A histidine on a strand of the target, an acetokinase family protein, faces a helix of a 92-residue minibinder. Around it lie a hydrophobic sheet edge and loops bearing charged side chains. All structures and binding effects described here are computed, not measured.

Target sequence: MTKEDLPTKTIIAHLGRGSSLCAIKNGLSLTSSMGFSVLDGVMMGTRTGNLDPGVVLYLIDHEQMTTKEVTDLLYKKSGLLGMSSESSDMRTLLASNSPDAKFAIDLFVYRIVLEIGKLTAALEGVDCLIFTAGVGQNSAVIREMITEKL

Starting binder: RNYLDNPLILAERDVHGRPLATVQVSESVITVIPISKFDYKNLSRSFIKFAMRATYDHVKRDLDKLLDDGYYDDEEEEENKRILRELDELLN

Computed backbone of the complex, before any changes:
Amino acid sequence: MTKEDLPTKTIIAHLGRGSSLCAIKNGLSLTSSMGFSVLDGVMMGTRTGNLDPGVVLYLIDHEQMTTKEVTDLLYKKSGLLGMSSESSDMRTLLASNSPDAKFAIDLFVYRIVLEIGKLTAALEGVDCLIFTAGVGQNSAVIREMITEKL
Amino acid sequence: RNYLDNPLILAERDVHGRPLATVQVSESVITVIPISKFDYKNLSRSFIKFAMRATYDHVKRDLDKLLDDGYYDDEEEEENKRILRELDELLN
């Protein structure tokens, strides 16, 4: 153990209306799930997260969408809202009996687990996981769904 | 309450029945879950302070990105600002 008994390999899961994860090794931030914009990374309440860049080209070229329309779709009409066709609010989705709500929740958890796997590989292991924000701090159900896949 | 010295520790279990310690630094801000052979029963003040500082820095980066993006939700901004205020109060 270090003299201060600090974890050397830490992942922070900021899970709220927006969501991101980061990896910290020996007190220094190594990387984050968000890259250039808040659209990047894991699935969020209304934001899509990572997607194949070919999807953006398809929406423009084949669906004849303007860049403003594509931006609005990916930022405001995707994520938990888009997948559930019901709500961006995790509390509402957890209380719903809808198969689409269940699918949205499962996908949300799946994308986070994949990101944890990616960050764990970058850290070469993980000592602790920190949860914060509305979903991360307040939903034991979501924390349990994530941790059971680790 | 001085959460640096007296964090709330709740026990949870994984799918294999192994105990997972849940350390609430506050009721509304962060929860820490040890993953490896880290000894969660001897959580130090330095560990809790590290968790709070690291979380603050990460949420601050997310808030800054959100504000720079210009395509953001007022509720998301306020959620992040609340987390930063609570962590700042606990750290000082």

Each variant is built on and compared with the reference, the best design so far. Replacements name binder residues, and the partners they touch belong to the target.

## Variant 1

T22, on the binder's second strand, has no steady partner, while D62, on its first helix, hydrogen-bonds to H14 and S20. Hypothetically, would T22G/D62P make binding worse or better?

Prediction: Far worse. No reliable pose emerges. Proline disrupts helices and glycine loosens strands, so either could undermine the fold.

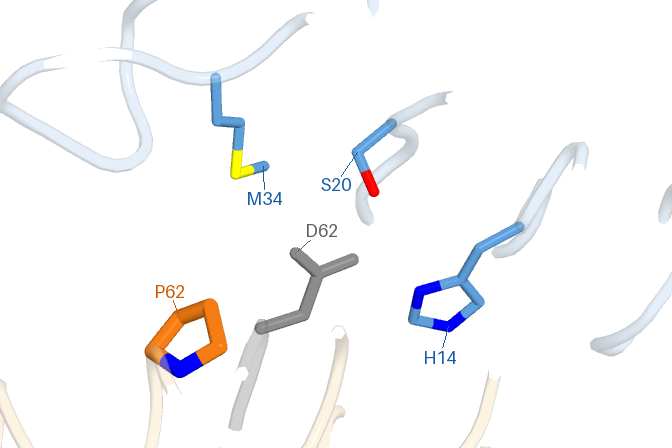
D62P overlaid on the earlier pose near H14, S20 and M34, with the old side chain gray, the new one orange and target residues blue. Here and below, any dashes link polar atoms that lie close in one sampled model; only those that persist from model to model count as bonds in the text.

## Variant 2

I30 and V32, on the third strand, both rest against I130. What would you expect from I30L/V32F?

Prediction: Roughly unchanged binding. Both keep that contact, and F32 also reaches C128. This patch seems to accept different hydrophobic shapes.

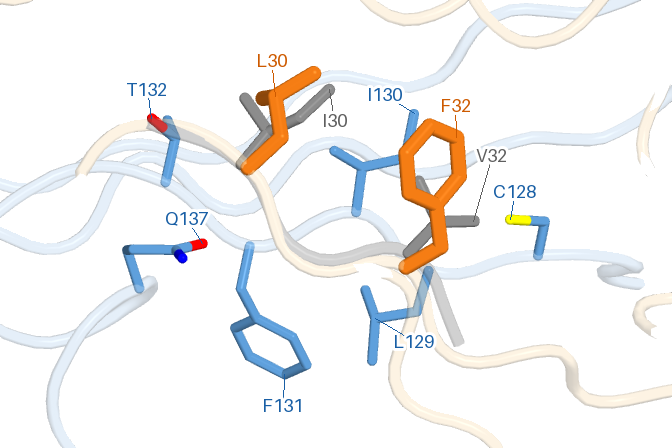
I30L/V32F beside target C128 through T132 and Q137.

## Variant 3

S36, in a loop, hydrogen-bonds to D127, and E75, on the second helix, forms a salt bridge with R17. How would you characterise the outcome of S36H/E75S?

Prediction: Essentially unchanged binding. H36 has no steady partner, and S75 hydrogen-bonds to R17. Binder D73 loses its bridge to R17 too, suggesting these charge pairs add little.

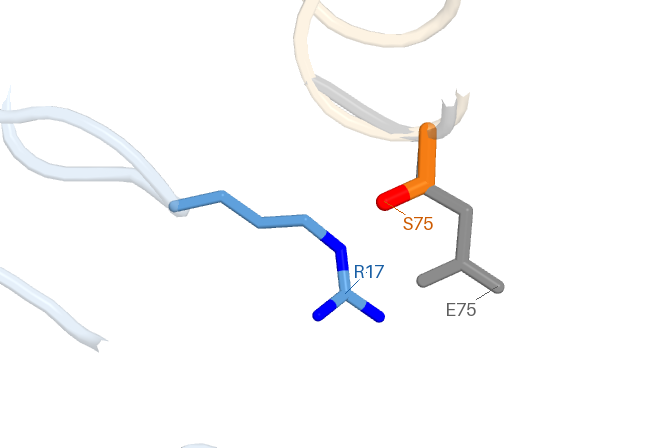
E75S beside target R17.

## Variant 4

I30 lies against I130, its backbone bonded to Q137, and D62 bonds to H14 and S20. Good or bad for binding: I30T/D62T?

Prediction: Very good, and this becomes the reference. T30 pairs its backbone with F131, hydrogen-bonds to Q137 and touches R143, taking over the role of binder T31. The strand apparently slides by one residue, while binder H16 and R18 gain contacts with E148 and T147. T62 keeps only the S20 bond. Threonine's hydroxyl and liking for strands may favor the new alignment, though neither replacement is tested alone.

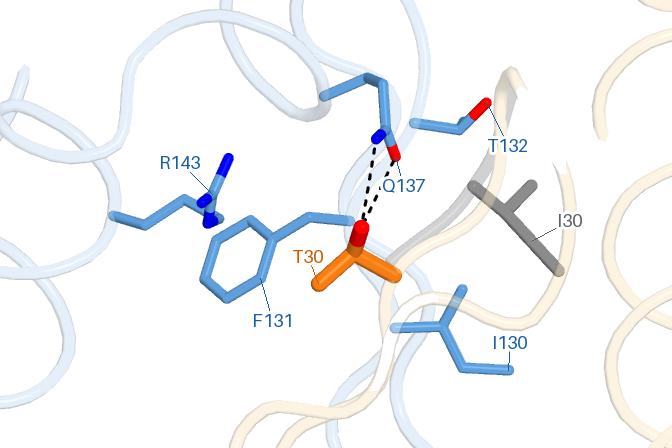
I30T among target I130, F131, T132, Q137 and R143.

## Variant 5

V15, in a loop, leans on E144 and E148, while R61, on the first helix, grazes C22 and S29. What's the likely effect of V15M/R61F?

Prediction: Likely no real change. M15 keeps the same partners and F61 only brushes S32, so the added hydrophobic surface probably stays exposed.

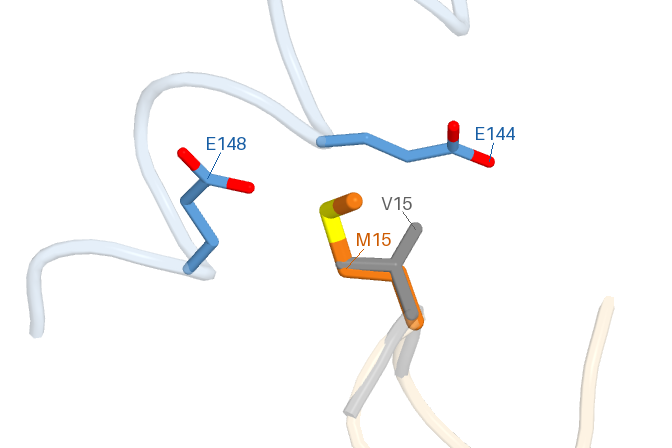
V15M beside target E144 and E148.

## Variant 6

V29, on the third strand, bonds to Q137 through its backbone, and R61 hardly reaches the target. Would V29T/R61Q make binding worse or better?

Prediction: Worse. T29 adds a hydrogen bond to T132, and Q61 has no steady partner. Farther along, binder I35 and K37 lose their bonds to K3 and E4, which may outweigh the gain.

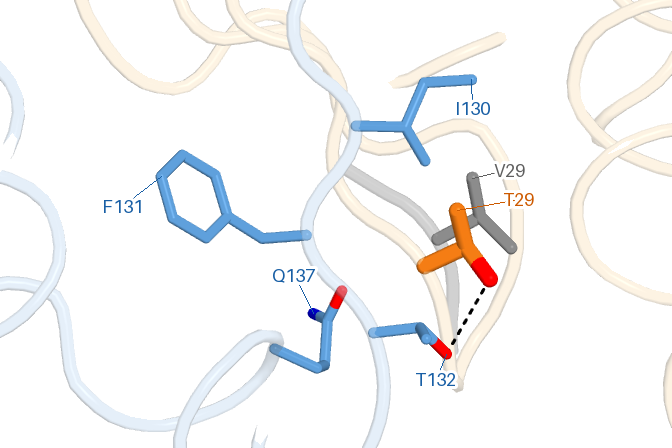
V29T near target I130, F131, T132 and Q137.

## Variant 7

R18, in a loop, bonds to the backbone of T147 and L150, and A51, on the first helix, just reaches I130. What would you expect from R18K/A51L?

Prediction: About the same binding. K18 keeps only the L150 bond, while L51 settles against I130. A small loss and a small gain may cancel.

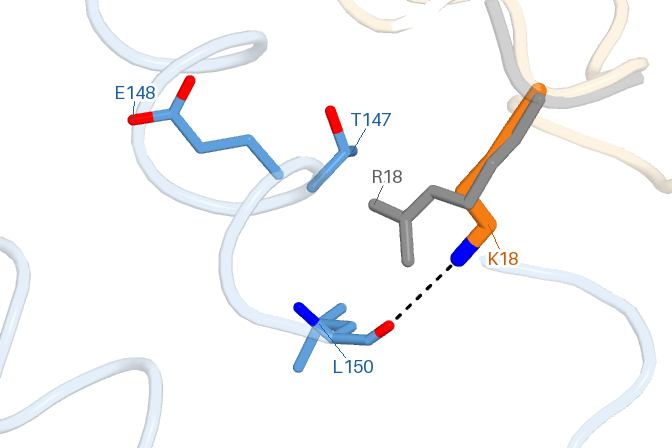
R18K near target T147, E148 and L150.

## Variant 8

S36 now skims M1 and K3, and I83, on the second helix, rests on A133. How would you characterise S36D/I83V?

Prediction: Essentially unchanged binding. D36 forms no salt bridge with K3, and the shorter V83 only grazes T132 and A133. Both positions seem peripheral.

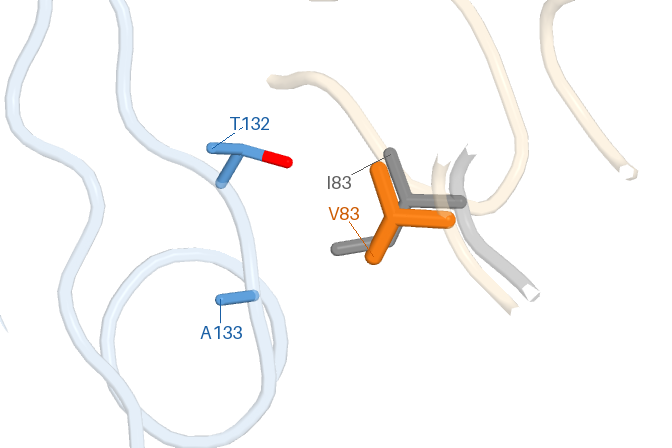
I83V beside target T132 and A133.

## Variant 9

P34, at the end of the third strand, sits against D127, and E79, on the second helix, bonds to the backbone of R17 and G134. Good or bad for binding: P34A/E79D?

Prediction: Very bad. The pose shifts: A34 pairs with L129, D79 forms a salt bridge with R17, and the binder loop's contacts with E144, T147 and E148 suffer. Proline may hold the strand in register, or aspartate may be too short to span both loops.

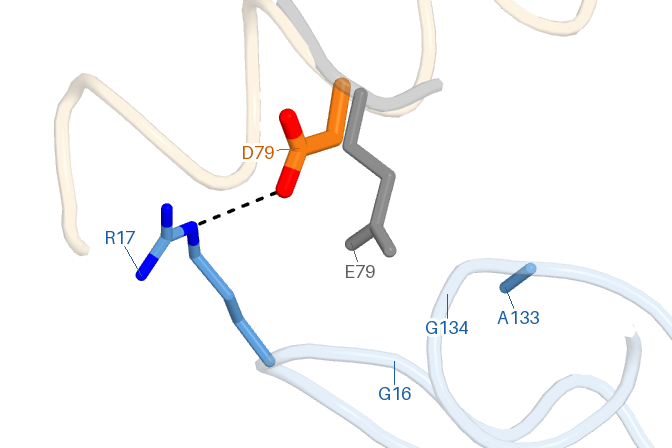
E79D among target G16, R17, A133 and G134.

## Variant 10

Of two loop aspartates, D39 brushes K3, while D69 touches V38 and hydrogen-bonds to Y75. What's the likely effect of D39Y/D69E?

Prediction: Likely a large loss. Y39 finds no steady partner, while E69 keeps the Y75 bond and reaches S37 and the V38 backbone. Binder R18, P34 and I35 each lose a contact, but the local changes do not clearly explain so large a drop.

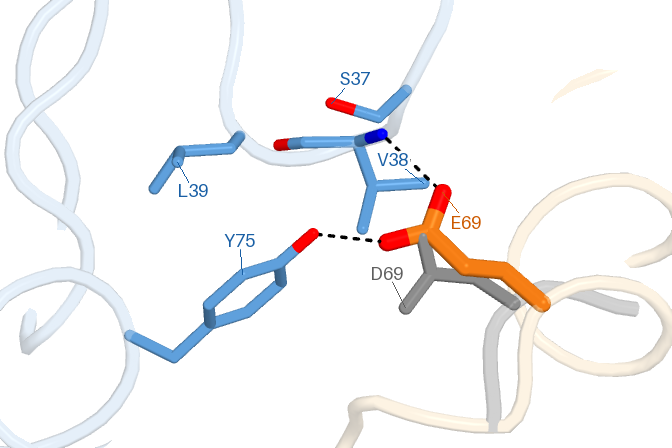
D69E near target S37, V38, L39 and Y75.

## Variant 11

On the first helix, F47 covers L6 and P7, and T55 touches T132. Hypothetically, would F47Q/T55W make binding worse or better?

Prediction: Far worse. Q47 turns to D5, while W55 reaches I12 and hydrogen-bonds to H14 and T132. Uncovering a hydrophobic patch could be costly, as could wedging a large ring into the middle of the interface.

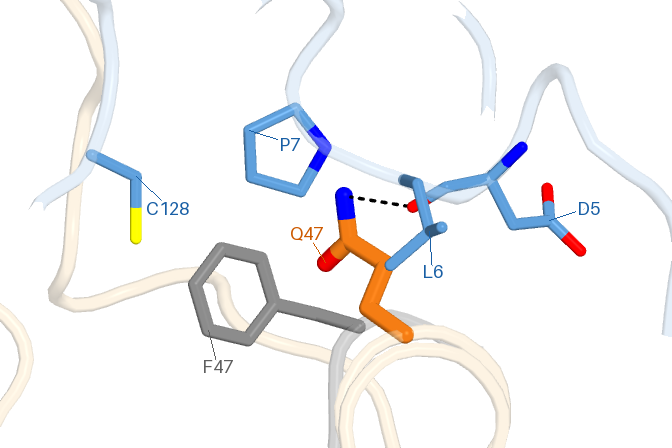
F47Q near target D5, L6, P7 and C128.

## Variant 12

D39 lies lightly against K3, and F47 against L6 and P7. What would you expect from D39L/F47L?

Prediction: Weaker binding, likely. L39 has no steady partner, L47 keeps only P7, and the binder's bonds to K3 and E4 disappear. Leucine may cover too little of the patch, although losing the acid near K3 could also matter.

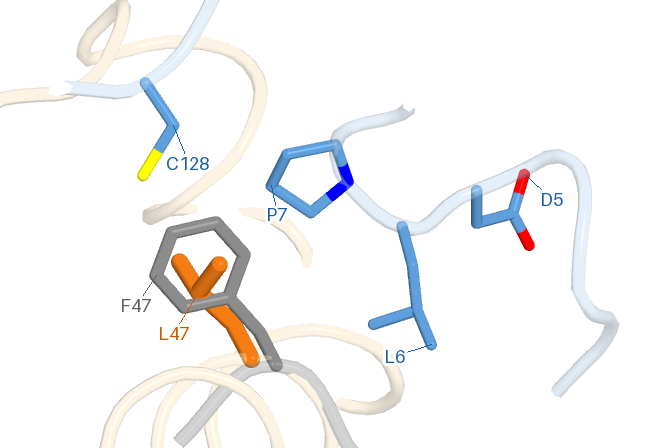
F47L near target D5, L6, P7 and C128.

## Variant 13

In the loops flanking the third strand, E27 grazes Q137, while K37 pairs its backbone with E4 and forms a salt bridge with D127. How would you characterise E27Y/K37V?

Prediction: Essentially unchanged binding. Y27 remains marginal, and V37 loses the bridge but keeps the backbone pairing, which is probably the more useful contact.

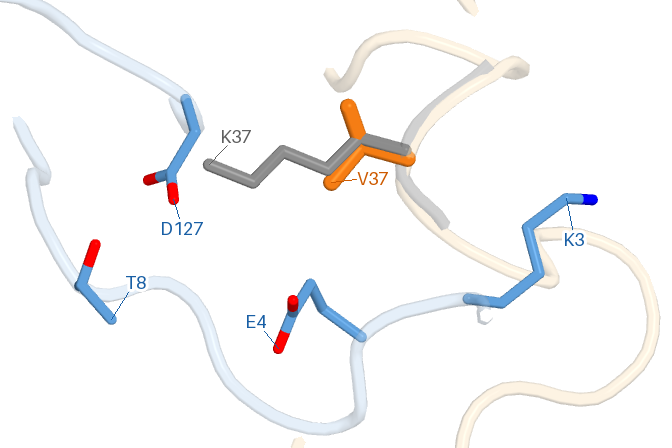
K37V near target K3, E4, T8 and D127.

## Variant 14

In those same loops, the S28 backbone bonds to T132, and F38 nestles among E4, L6, P7 and D127. Good or bad for binding: S28T/F38Y?

Prediction: Neither good nor bad. T28 keeps its bond, and Y38 trades the L6 contact for hydrogen bonds to D127. Either aromatic ring seems to fit.

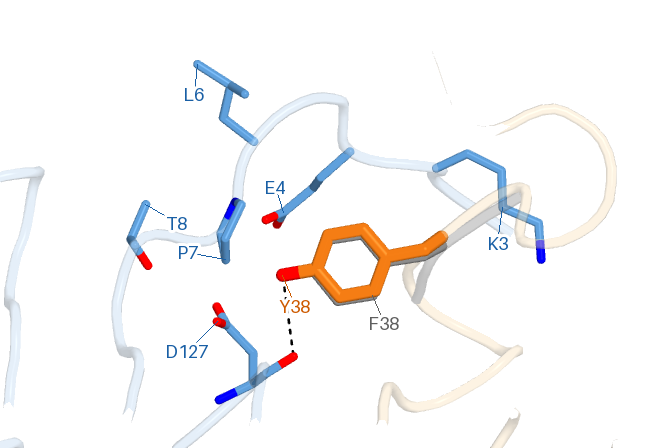
F38Y among target K3, E4, L6, P7, T8 and D127.

## Variant 15

On the first helix, M52 has no steady partner, and T62 bonds to S20. What's the likely effect of M52W/T62D?

Prediction: Likely a gain, and this becomes the reference. The restored D62 engages both H14 and S20, plausibly because a carboxylate can accept bonds from both at once. W52 makes no steady target contact, but could contribute by stabilising the binder.

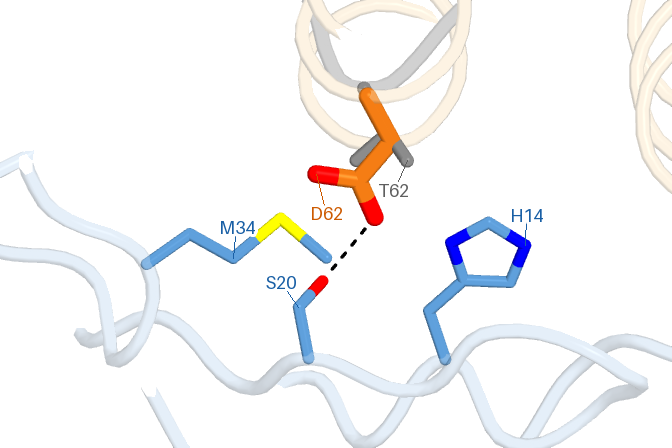
T62D beside target H14, S20 and M34.

## Variant 16

D68, at the end of the first helix, has no steady partner, while the binder's loop residue Y71 lies on target T71, Y75 and K76. Would D68E/Y71E make binding worse or better?

Prediction: Neither better nor worse. E68 stays free, and E71 still touches T71 and Y75 while forming a salt bridge with K76. Charge pairing may compensate for the lost ring.

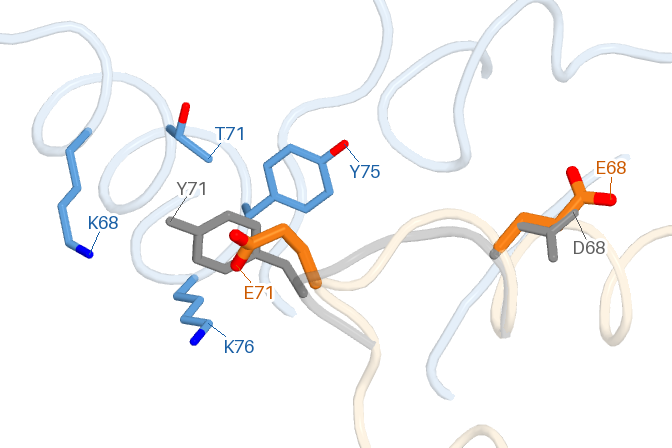
D68E/Y71E near target K68, T71, Y75 and K76.

## Variant 17

P34 rests on D127, and F38 sits among E4, L6, P7 and D127. What would you expect from P34K/F38E?

Prediction: Weaker binding, likely. K34 only skims V126 and D127, E38 has no steady partner, and the neighbouring backbone bonds to K3 and E4 vanish. An acid probably suits this hydrophobic, acid-rimmed niche poorly, though losing proline may contribute.

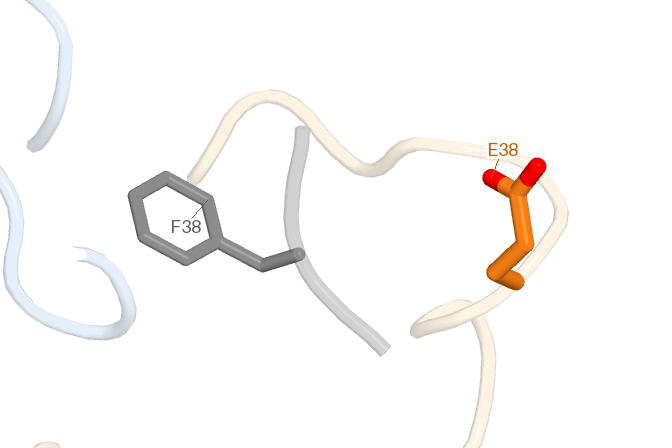
F38E, with the old binder overlaid on the new pose and no target residue close enough to draw.

## What the predictions favor

The best design is variant 15, which differs from the start by I30T/M52W and is predicted to bind far better, with a confidently modelled interface.

Final binder: RNYLDNPLILAERDVHGRPLATVQVSESVTTVIPISKFDYKNLSRSFIKFAWRATYDHVKRDLDKLLDDGYYDDEEEEENKRILRELDELLN

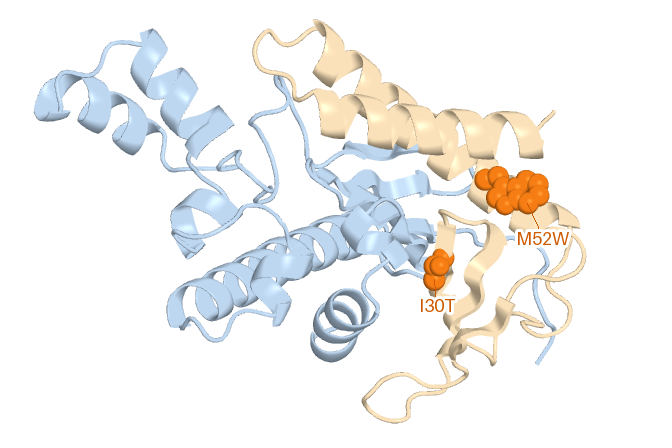
The final complex, with the target pale blue, the binder pale orange and side chains that differ from the start as orange spheres.

The predictions favor a binder strand paired with target L129 and F131, with threonine at binder position 30 reaching Q137. They favor aromatic side chains at binder positions 38 and 47 over the target's L6/P7 patch, and backbone bonds to its K3 and E4. On the first helix, aspartate at 62 engages H14 and S20, although threonine is workable. Since replacements come in pairs, these individual preferences remain inferences.

Binder positions 15, 27, 36, 71 and 83 appear tolerant, as do the salt bridges from K37 and E75. The predictions argue against proline in the first helix or glycine in the second strand, and for caution in enlarging T55 or replacing the binder's P34, D39, D69 or E79. Above all, they discourage gaining a local contact at the cost of the strand's alignment or the adjoining loop's hold on the target.